Researcher: The target is an FMN reductase from Armatimonas, possibly a single domain of it, and the binder is a 66-residue minibinder.

Target: MRHVTLIATSLDTSSKSQLLARHAATLLAERGIAHTLLDLRDSPELAEPLKQATHVIFAVPIYNYDVNAAAKQVIEDHGDALEGKTVGFLCQAGGQRSYMSILSFANALMLDFRCWIVPRFVYATGNDFDGDTPGENIRHRVAELVDSLLKGTP

Starting design: MSKNERLLEQFFKEIPKEKEEAFGGKKEEILEEAKKNPQFLEVVIENLKQFYEDNGIDEEKVEKKV

Folding the sequences together gives this model.
């Protein structure tokens, strides 16, 4: 019944936001939750996975104090499929100066599509990783987000 | 003004000026939108608490002033 669609929106091969999405998917698997992980670098079909989802996780890079253009395009093309769904955010950026950058994107989902937004976003910088391995602090925050997402089930 | 609205204003007030770039210069816009949308207000407050934790800023000072 619950289905979590995770969308990693970075088109950059060096972005670590995909690593956050993969970790969240691991946690969902451990909890026995049905999920689909989509990476926009693969040009996946989005309509059916979004229609099936009860919950969505966006894993996004933050560029110039904003989400990347591909994330905005998902909303433009598929926003109706997000109607009333529970949404969480995994954000990756170069530093702490972009910390609150996702707020406009989240507010638009609330107002235009009546999404329920998991209150705390995950916000990771390079210091939160050991190479390609998410560090203990960021793994804890991802777990908190996943657990909060699942409690917000319609 | 609700308690959460007072909390938000106080959270913004206690942020050191060198860290205000986290908001992209949109602090006043965030306050206006939060007054119109209770869910957004909650989201902003929770992310400010997380910001305080991540930057070692003492949250207790905010709660004492609200």
């Amino acid at each position: 019944m619950r289905h979590v669609t995770l969308i990693a929106t970075s088109l950059d091969t060096s972005s670590k936001s995909q690593l956050l999405a993969r970790h969240a998917a691991t946690l969902l698997a451990e909890r026995g939750i049905a999920h689909t992980l989509l990476d926009l670098r693969d040009s996946p079909e989005l309509a059916e996975p979004l229609k099936q989802a009860t919950h969505v996780i966006f894993a996004v890079p933050i560029y110039n104090y904003d989400v990347n253009a591909a994330a905005k395009q998902v909303i433009e093309d598929h926003g109706d499929a997000l109607e009333g769904k529970t949404v969480g955010f995994l954000c990756q950026a170069g530093g702490q100066r972009s910390y609150m950058s996702i707020l406009s994107f989240a507010n638009a989902l609330m107002l235009d599509f009546r999404c329920w937004i998991v209150p705390r976003f995950v916000y990771a910088t390079g210091n939160d990783f050991d190479g390609d391995t998410p560090g203990e602090n960021i793994r804890h925050r991802v777990a908190e987000l996943v657990d909060s997402l699942l409690k917000g089930t319609p | 003004m609700s308690k959460n609205e007072r909390l938000l204003e106080q959270f913004f007030k206690e942020i050191p000026k060198e860290k205000e770039e986290a908001f992209g210069g949109k602090k006043e816009e965030i306050l206006e939108e939060a007054k119109k949308n209770p869910q957004f207000l909650e989201v902003v407050i929770e992310n400010l608490k997380q910001f305080y934790e991540d930057n070692g800023i003492d949250e207790e000072k905010v709660e004492k002033k609200v």

How does the binder sit?

Modeller: All structures and binding outcomes here are predicted, not measured. Residues numbered in the nineties and above are the target's; those below sixty are the binder's.

Binder helix 4 supplies most of the interface. Phe40 and Val43 cover a hydrophobic patch formed by the target's Leu103, Met110 and Pro119, Asn47 hydrogen-bonds to the target backbone, and acidic side chains pair with Arg120 and Arg141. From helix 2, Ala22 and Phe23 meet Met100.

Researcher: What does A22Y+E46D do?

Modeller: Predicted affinity decreases sharply. Tyr22 rests against Gln96 and Tyr99 but loses alanine's backbone hydrogen bond to Met100. On helix 4, the shorter Asp46 keeps Pro119 and drops the salt bridge to Arg120. Either loss could be responsible.

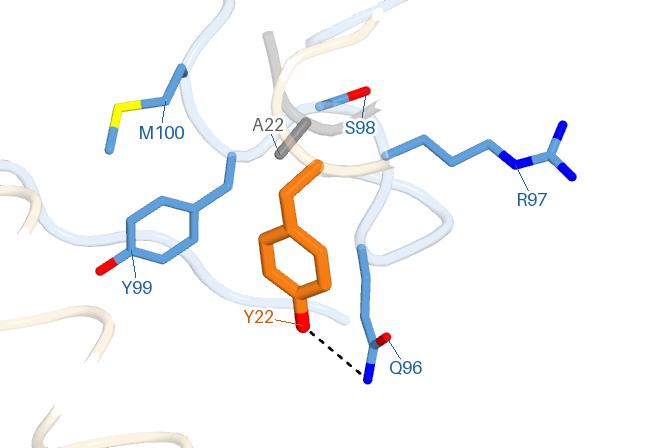
A22Y near target residues Gln96, Tyr99 and Met100, with the old side chain gray, the new one orange and the target blue. Dashes in these pictures mark polar contacts in a single prediction; the text goes by what most predictions agree on, which may be fewer bonds.

Researcher: And F40D+E53L, both on helix 4?

Modeller: The modelled interaction gets far weaker, with no reliable placement of the binder. Phe40 covered Leu103, Asn107 and Met110, while Glu53 paired with Arg120 and Arg141. Putting charge on a greasy patch and removing it beside arginines are both plausible costs.

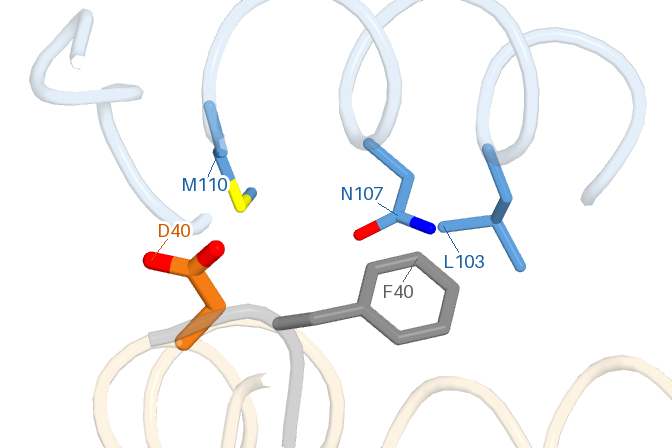
F40D laid onto the earlier pose, with target residues Leu103, Asn107 and Met110.

Researcher: How does I15L+E42T fare?

Modeller: It is predicted to boost binding and becomes the reference, the design that subsequent mutations build on and are compared with. Loop position 15 has no steady target contact either way, and Thr42 on helix 4 gives up glutamate's faint touch on Pro119. Phe51 gains Met100, but the contacts offer no clear explanation.

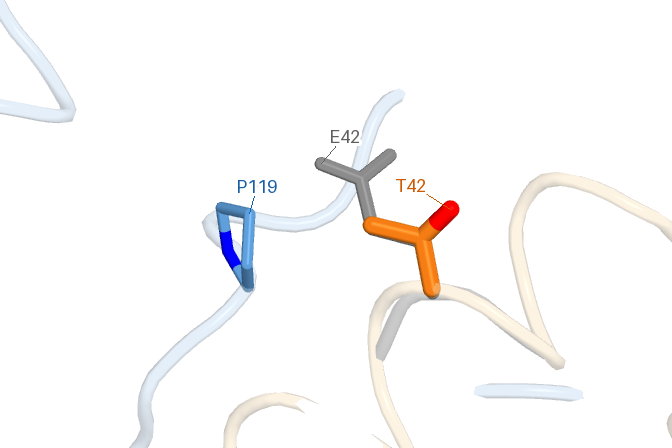
E42T beside the target's Pro119.

Researcher: What about Y52F+E59Y?

Modeller: Predicted affinity increases, and both mutations join the reference. Position 52 on helix 4 stays off the target, while Tyr59 on helix 5 newly grazes Arg120. So little contact hardly accounts for the gain.

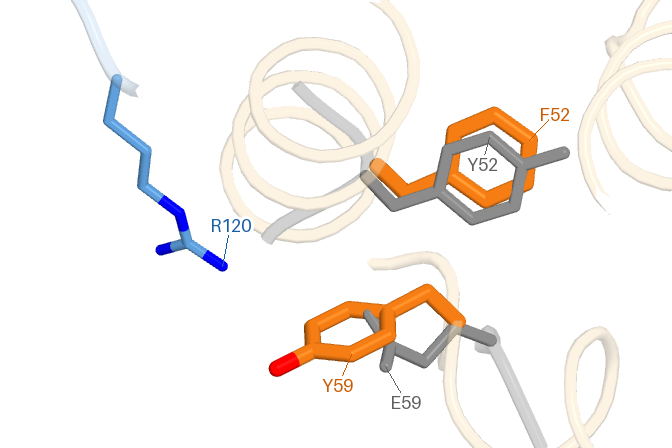
E59Y and Y52F, with the target's Arg120.

Researcher: What happens with F23Y+Y59F?

Modeller: This variant is predicted to bind much more weakly. Phe23 lay against Met100, whereas Tyr23 only brushes Tyr99, and Phe59 no longer reaches Arg120. A hydroxyl may be unwelcome beside the methionine, though this step cannot separate the mutations.

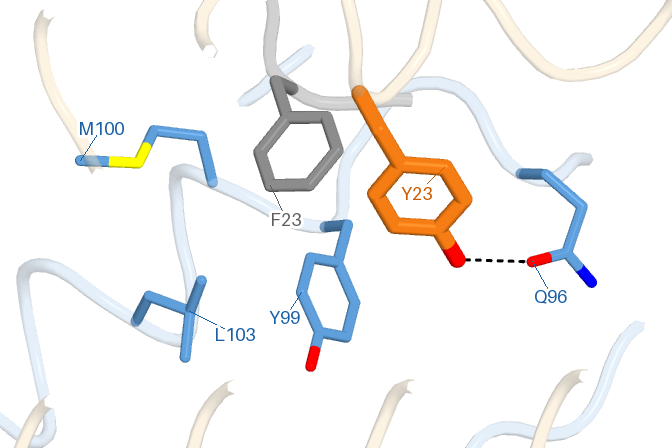
F23Y with target residues Tyr99, Met100 and Leu103.

Researcher: And K26E+V43A?

Modeller: The modelled interaction gets weaker. Loop position 26 skims Ser104 with either charge. Val43 nestled against Met110, Ile117 and Pro119, but alanine hardly reaches the patch, so underfilling is the likelier cause.

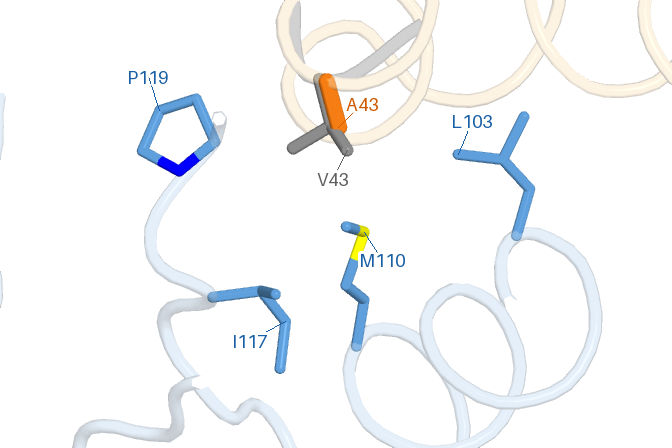
V43A with target residues Leu103, Met110, Ile117 and Pro119.

Researcher: What does Q50G do to helix 4?

Modeller: Predicted affinity is about unchanged, and the reference stays. Gln50 hydrogen-bonded to Tyr99 and the Phe121 backbone and leaned on Arg141. Glycine offers just a backbone bond to Tyr99, suggesting that this well-connected side chain contributes little overall.

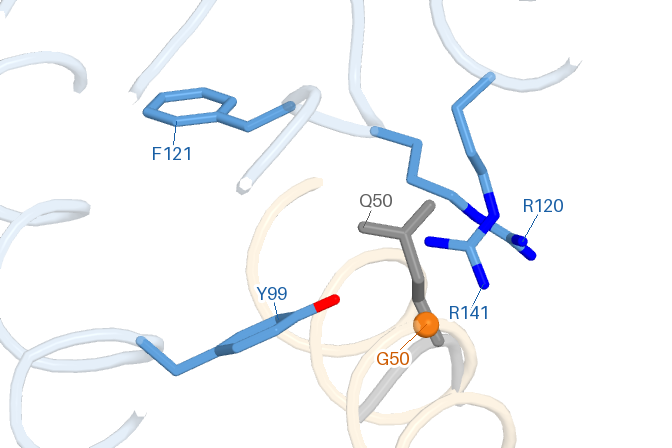
Q50G with target residues Tyr99, Phe121 and Arg141.

Researcher: How about F23V+N47A?

Modeller: The pair is predicted to diminish binding greatly. Val23 still touches Met100. Ala47 contacts Met100 and Phe121 but cannot replace the asparagine's hydrogen bonds to the backbone of Pro119 and Phe121. That probably hurts, although losing the ring at 23 may too.

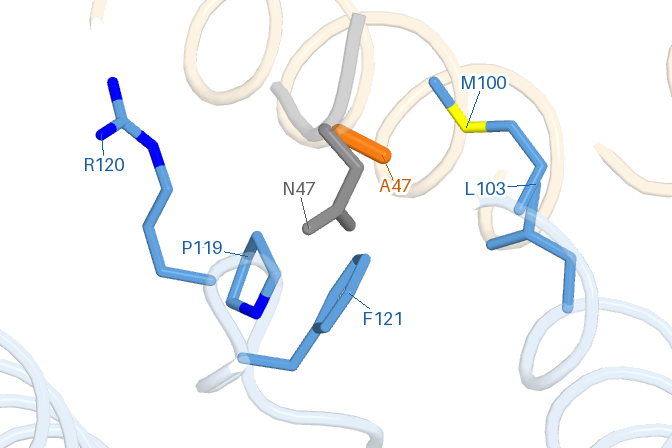
N47A with target residues Met100, Pro119 and Phe121.

Researcher: What about F12L, in helix 1?

Modeller: The design is predicted to bind more tightly and becomes the reference. Neither side chain has steady contact with the target. However, Ala22 gains backbone hydrogen bonds to Tyr99 and Ser101, and Ile30 shifts from Leu103 to Ser101. Repacking within the binder may seat helix 2 better.

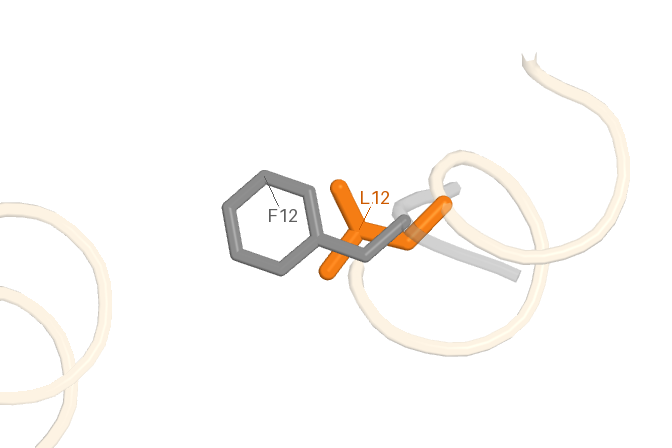
F12L, with no target residue close enough to be drawn.

Researcher: And A22H+N37H?

Modeller: Predicted affinity decreases steeply. His22 adds side-chain contact with Arg97, Tyr99 and Met100 but loses the backbone bond to Ser101. In the loop before helix 4, His37 trades asparagine's hydrogen bond to Asn107 for contact with Leu111. The new packing apparently fails to repay the lost bonds.

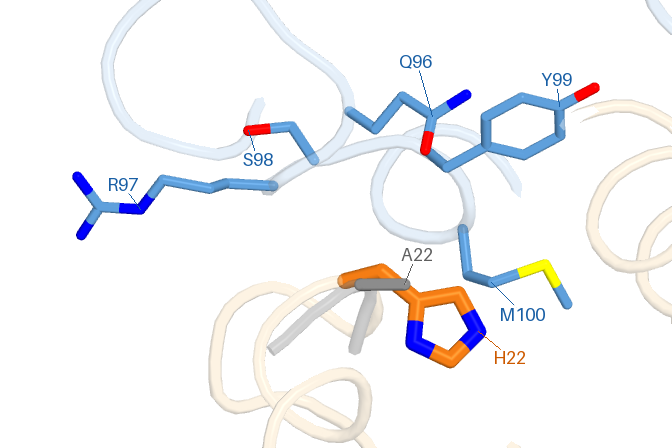
A22H with target residues Arg97, Tyr99 and Met100.

Researcher: What does A22G do alone?

Modeller: The modelled interaction gets much weaker. Glycine keeps the backbone bonds to Tyr99 and Met100 but also loses Ser101. Taken with the tyrosine and histidine variants, this suggests alanine is small enough for a close approach yet holds the helix more firmly than glycine.

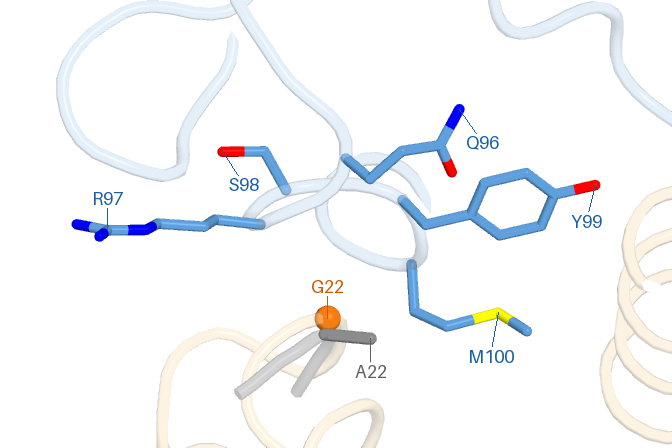
A22G with target residues Arg97, Tyr99 and Met100.

Researcher: How does E21P+V43I fare?

Modeller: It is predicted to diminish binding. Pro21 touches Met100 instead of forming a salt bridge with Arg97, and its neighbour Ala22 loses the backbone bonds to Tyr99, Met100 and Ser101. Ile43 stays on the patch, exchanging Leu103 for Ile117. Proline may distort helix 2, but isoleucine could share the blame.

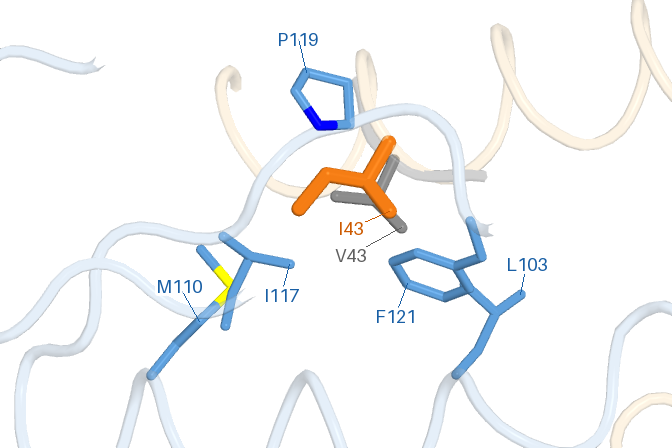
V43I with target residues Leu103, Met110, Ile117 and Pro119.

Researcher: And Q50A?

Modeller: Predicted binding holds roughly level, so Gln50 stays. Alanine loses the bond to Phe121, but sits against Tyr99 and Arg120 while its backbone bonds to Tyr99 and Arg141. As with glycine, the glutamine appears dispensable.

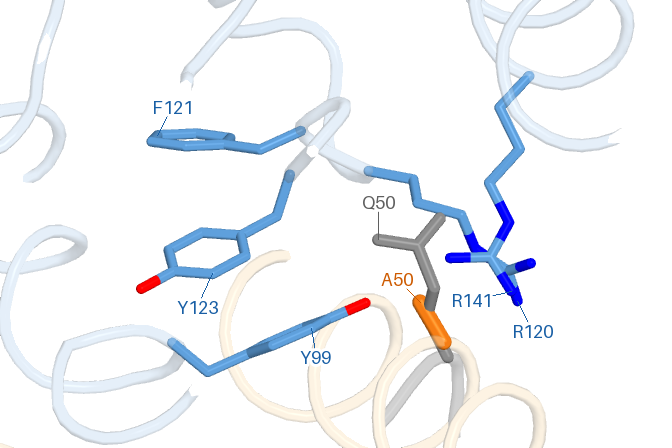
Q50A with target residues Tyr99, Arg120, Phe121 and Arg141.

Researcher: What comes of E33R+F40M?

Modeller: The modelled interaction is about as strong as before, and neither mutation is kept. On helix 3, Arg33 rests on Asn107 where glutamate made a hydrogen bond. Met40 retains Leu103 and Asn107 but not Met110. A long, flexible hydrophobe seems able to replace the ring, at least alongside Arg33.

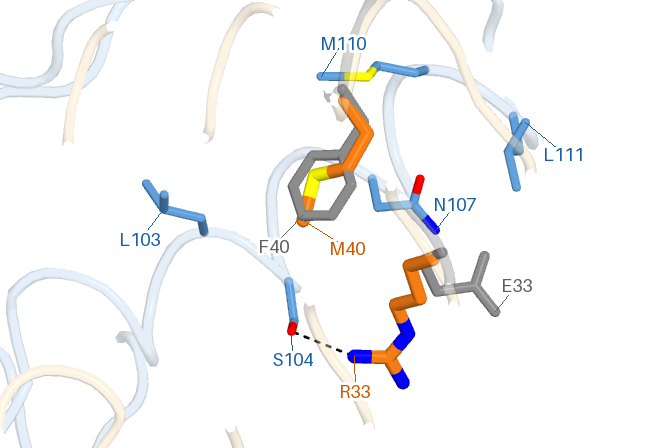
F40M and E33R with target residues Leu103, Asn107 and Met110.

Researcher: What about V43R?

Modeller: Predicted affinity decreases drastically, and the binder has no dependable pose. Valine sat among Leu103, Met110 and Pro119. A long, charged side chain probably finds neither room nor a partner there.

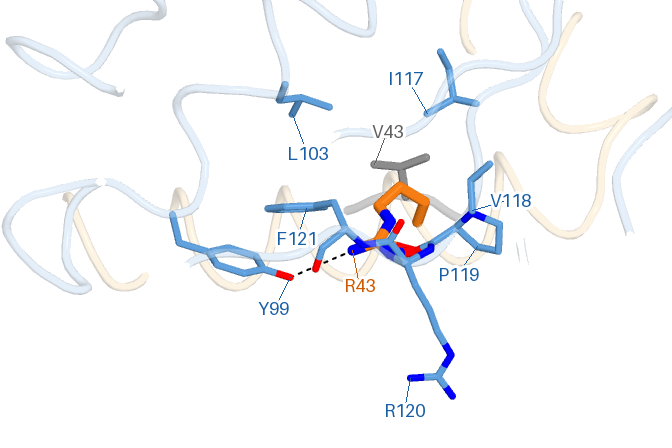
V43R with target residues Leu103, Ile117 and Pro119.

Researcher: And G24S+F40I?

Modeller: The variant is predicted to bind more weakly. In the loop after helix 2, Ser24 loses glycine's backbone bond to Arg97, and Ala22 loses its bonds to Tyr99, Met100 and Ser101. Ile40 gives up Met110, but so did methionine without evident cost. That points tentatively to the loop, which may need glycine's conformational freedom.

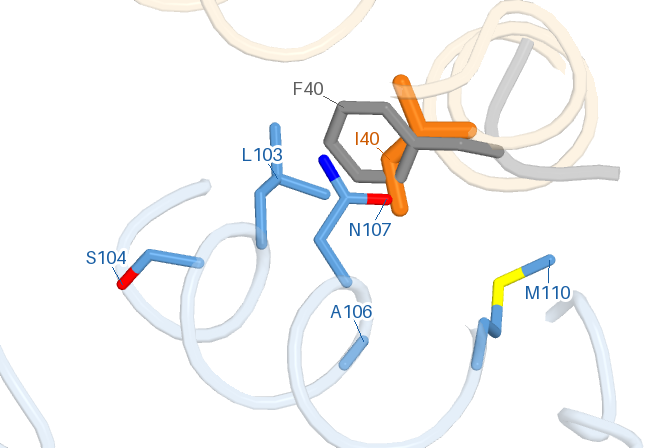
F40I with target residues Leu103, Asn107 and Met110.

Researcher: What does Q39W+V44I do on helix 4?

Modeller: The modelled interaction gets weaker. Trp39 keeps Met110 and the hydrogen bond to the Ile117 backbone, but swaps Trp116 for Pro119, which Thr42 stops touching. Position 44 remains marginal to Met100 and Leu103. The bulky ring may crowd its neighbours, though the contacts leave the cause open.

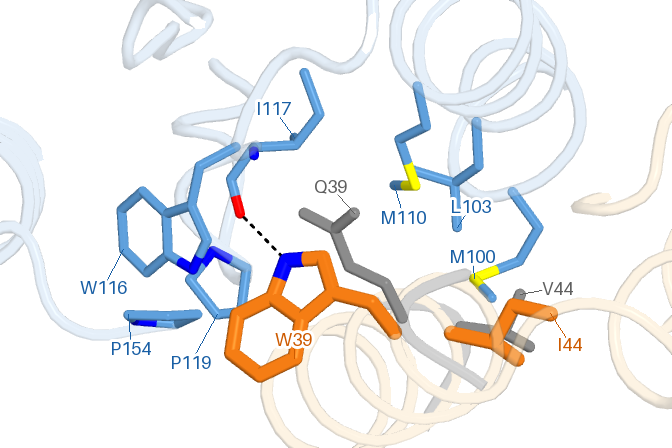
Q39W and V44I with target residues Met110, Trp116, Ile117 and Pro119.

Researcher: Which design comes out best?

Modeller: The one carrying F12L+I15L+E42T+Y52F+E59Y. It is predicted to bind far more tightly than the start, with a confidently modelled interface.

Final design: MSKNERLLEQFLKELPKEKEEAFGGKKEEILEEAKKNPQFLTVVIENLKQFFEDNGIDYEKVEKKV

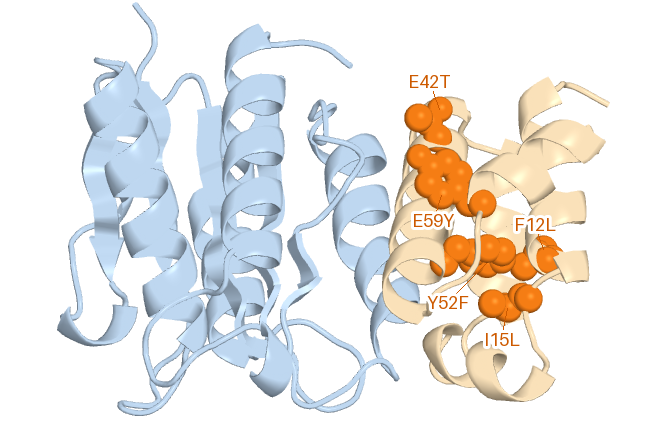
The final complex, with the target pale blue, the binder pale orange and the side chains that differ from the start as orange spheres.

Researcher: So what does this target want from a binder?

Modeller: The predictions favor close backbone pairing with the target's Arg97 to Ser101 stretch. Alanine suits binder position 22, supported by Glu21, Phe23 and Gly24. The Leu103, Met110 and Pro119 patch favors a compact hydrophobe at 43, valine among those tried, and a large one at 40, phenylalanine or perhaps methionine.

Around that patch, the predictions favor keeping Gln39 and Asn47 bonded to the target backbone, Asn37 to Asn107, and acids at 46 and 53 facing the arginines, though this evidence comes from paired mutations. Position 50 tolerates small residues.

They disfavor charge on the hydrophobic patch and either glycine or bulky rings at 22. The predicted gains come from positions at or beyond the interface's edge, so it appears best to preserve the central contacts and refine the scaffold behind them.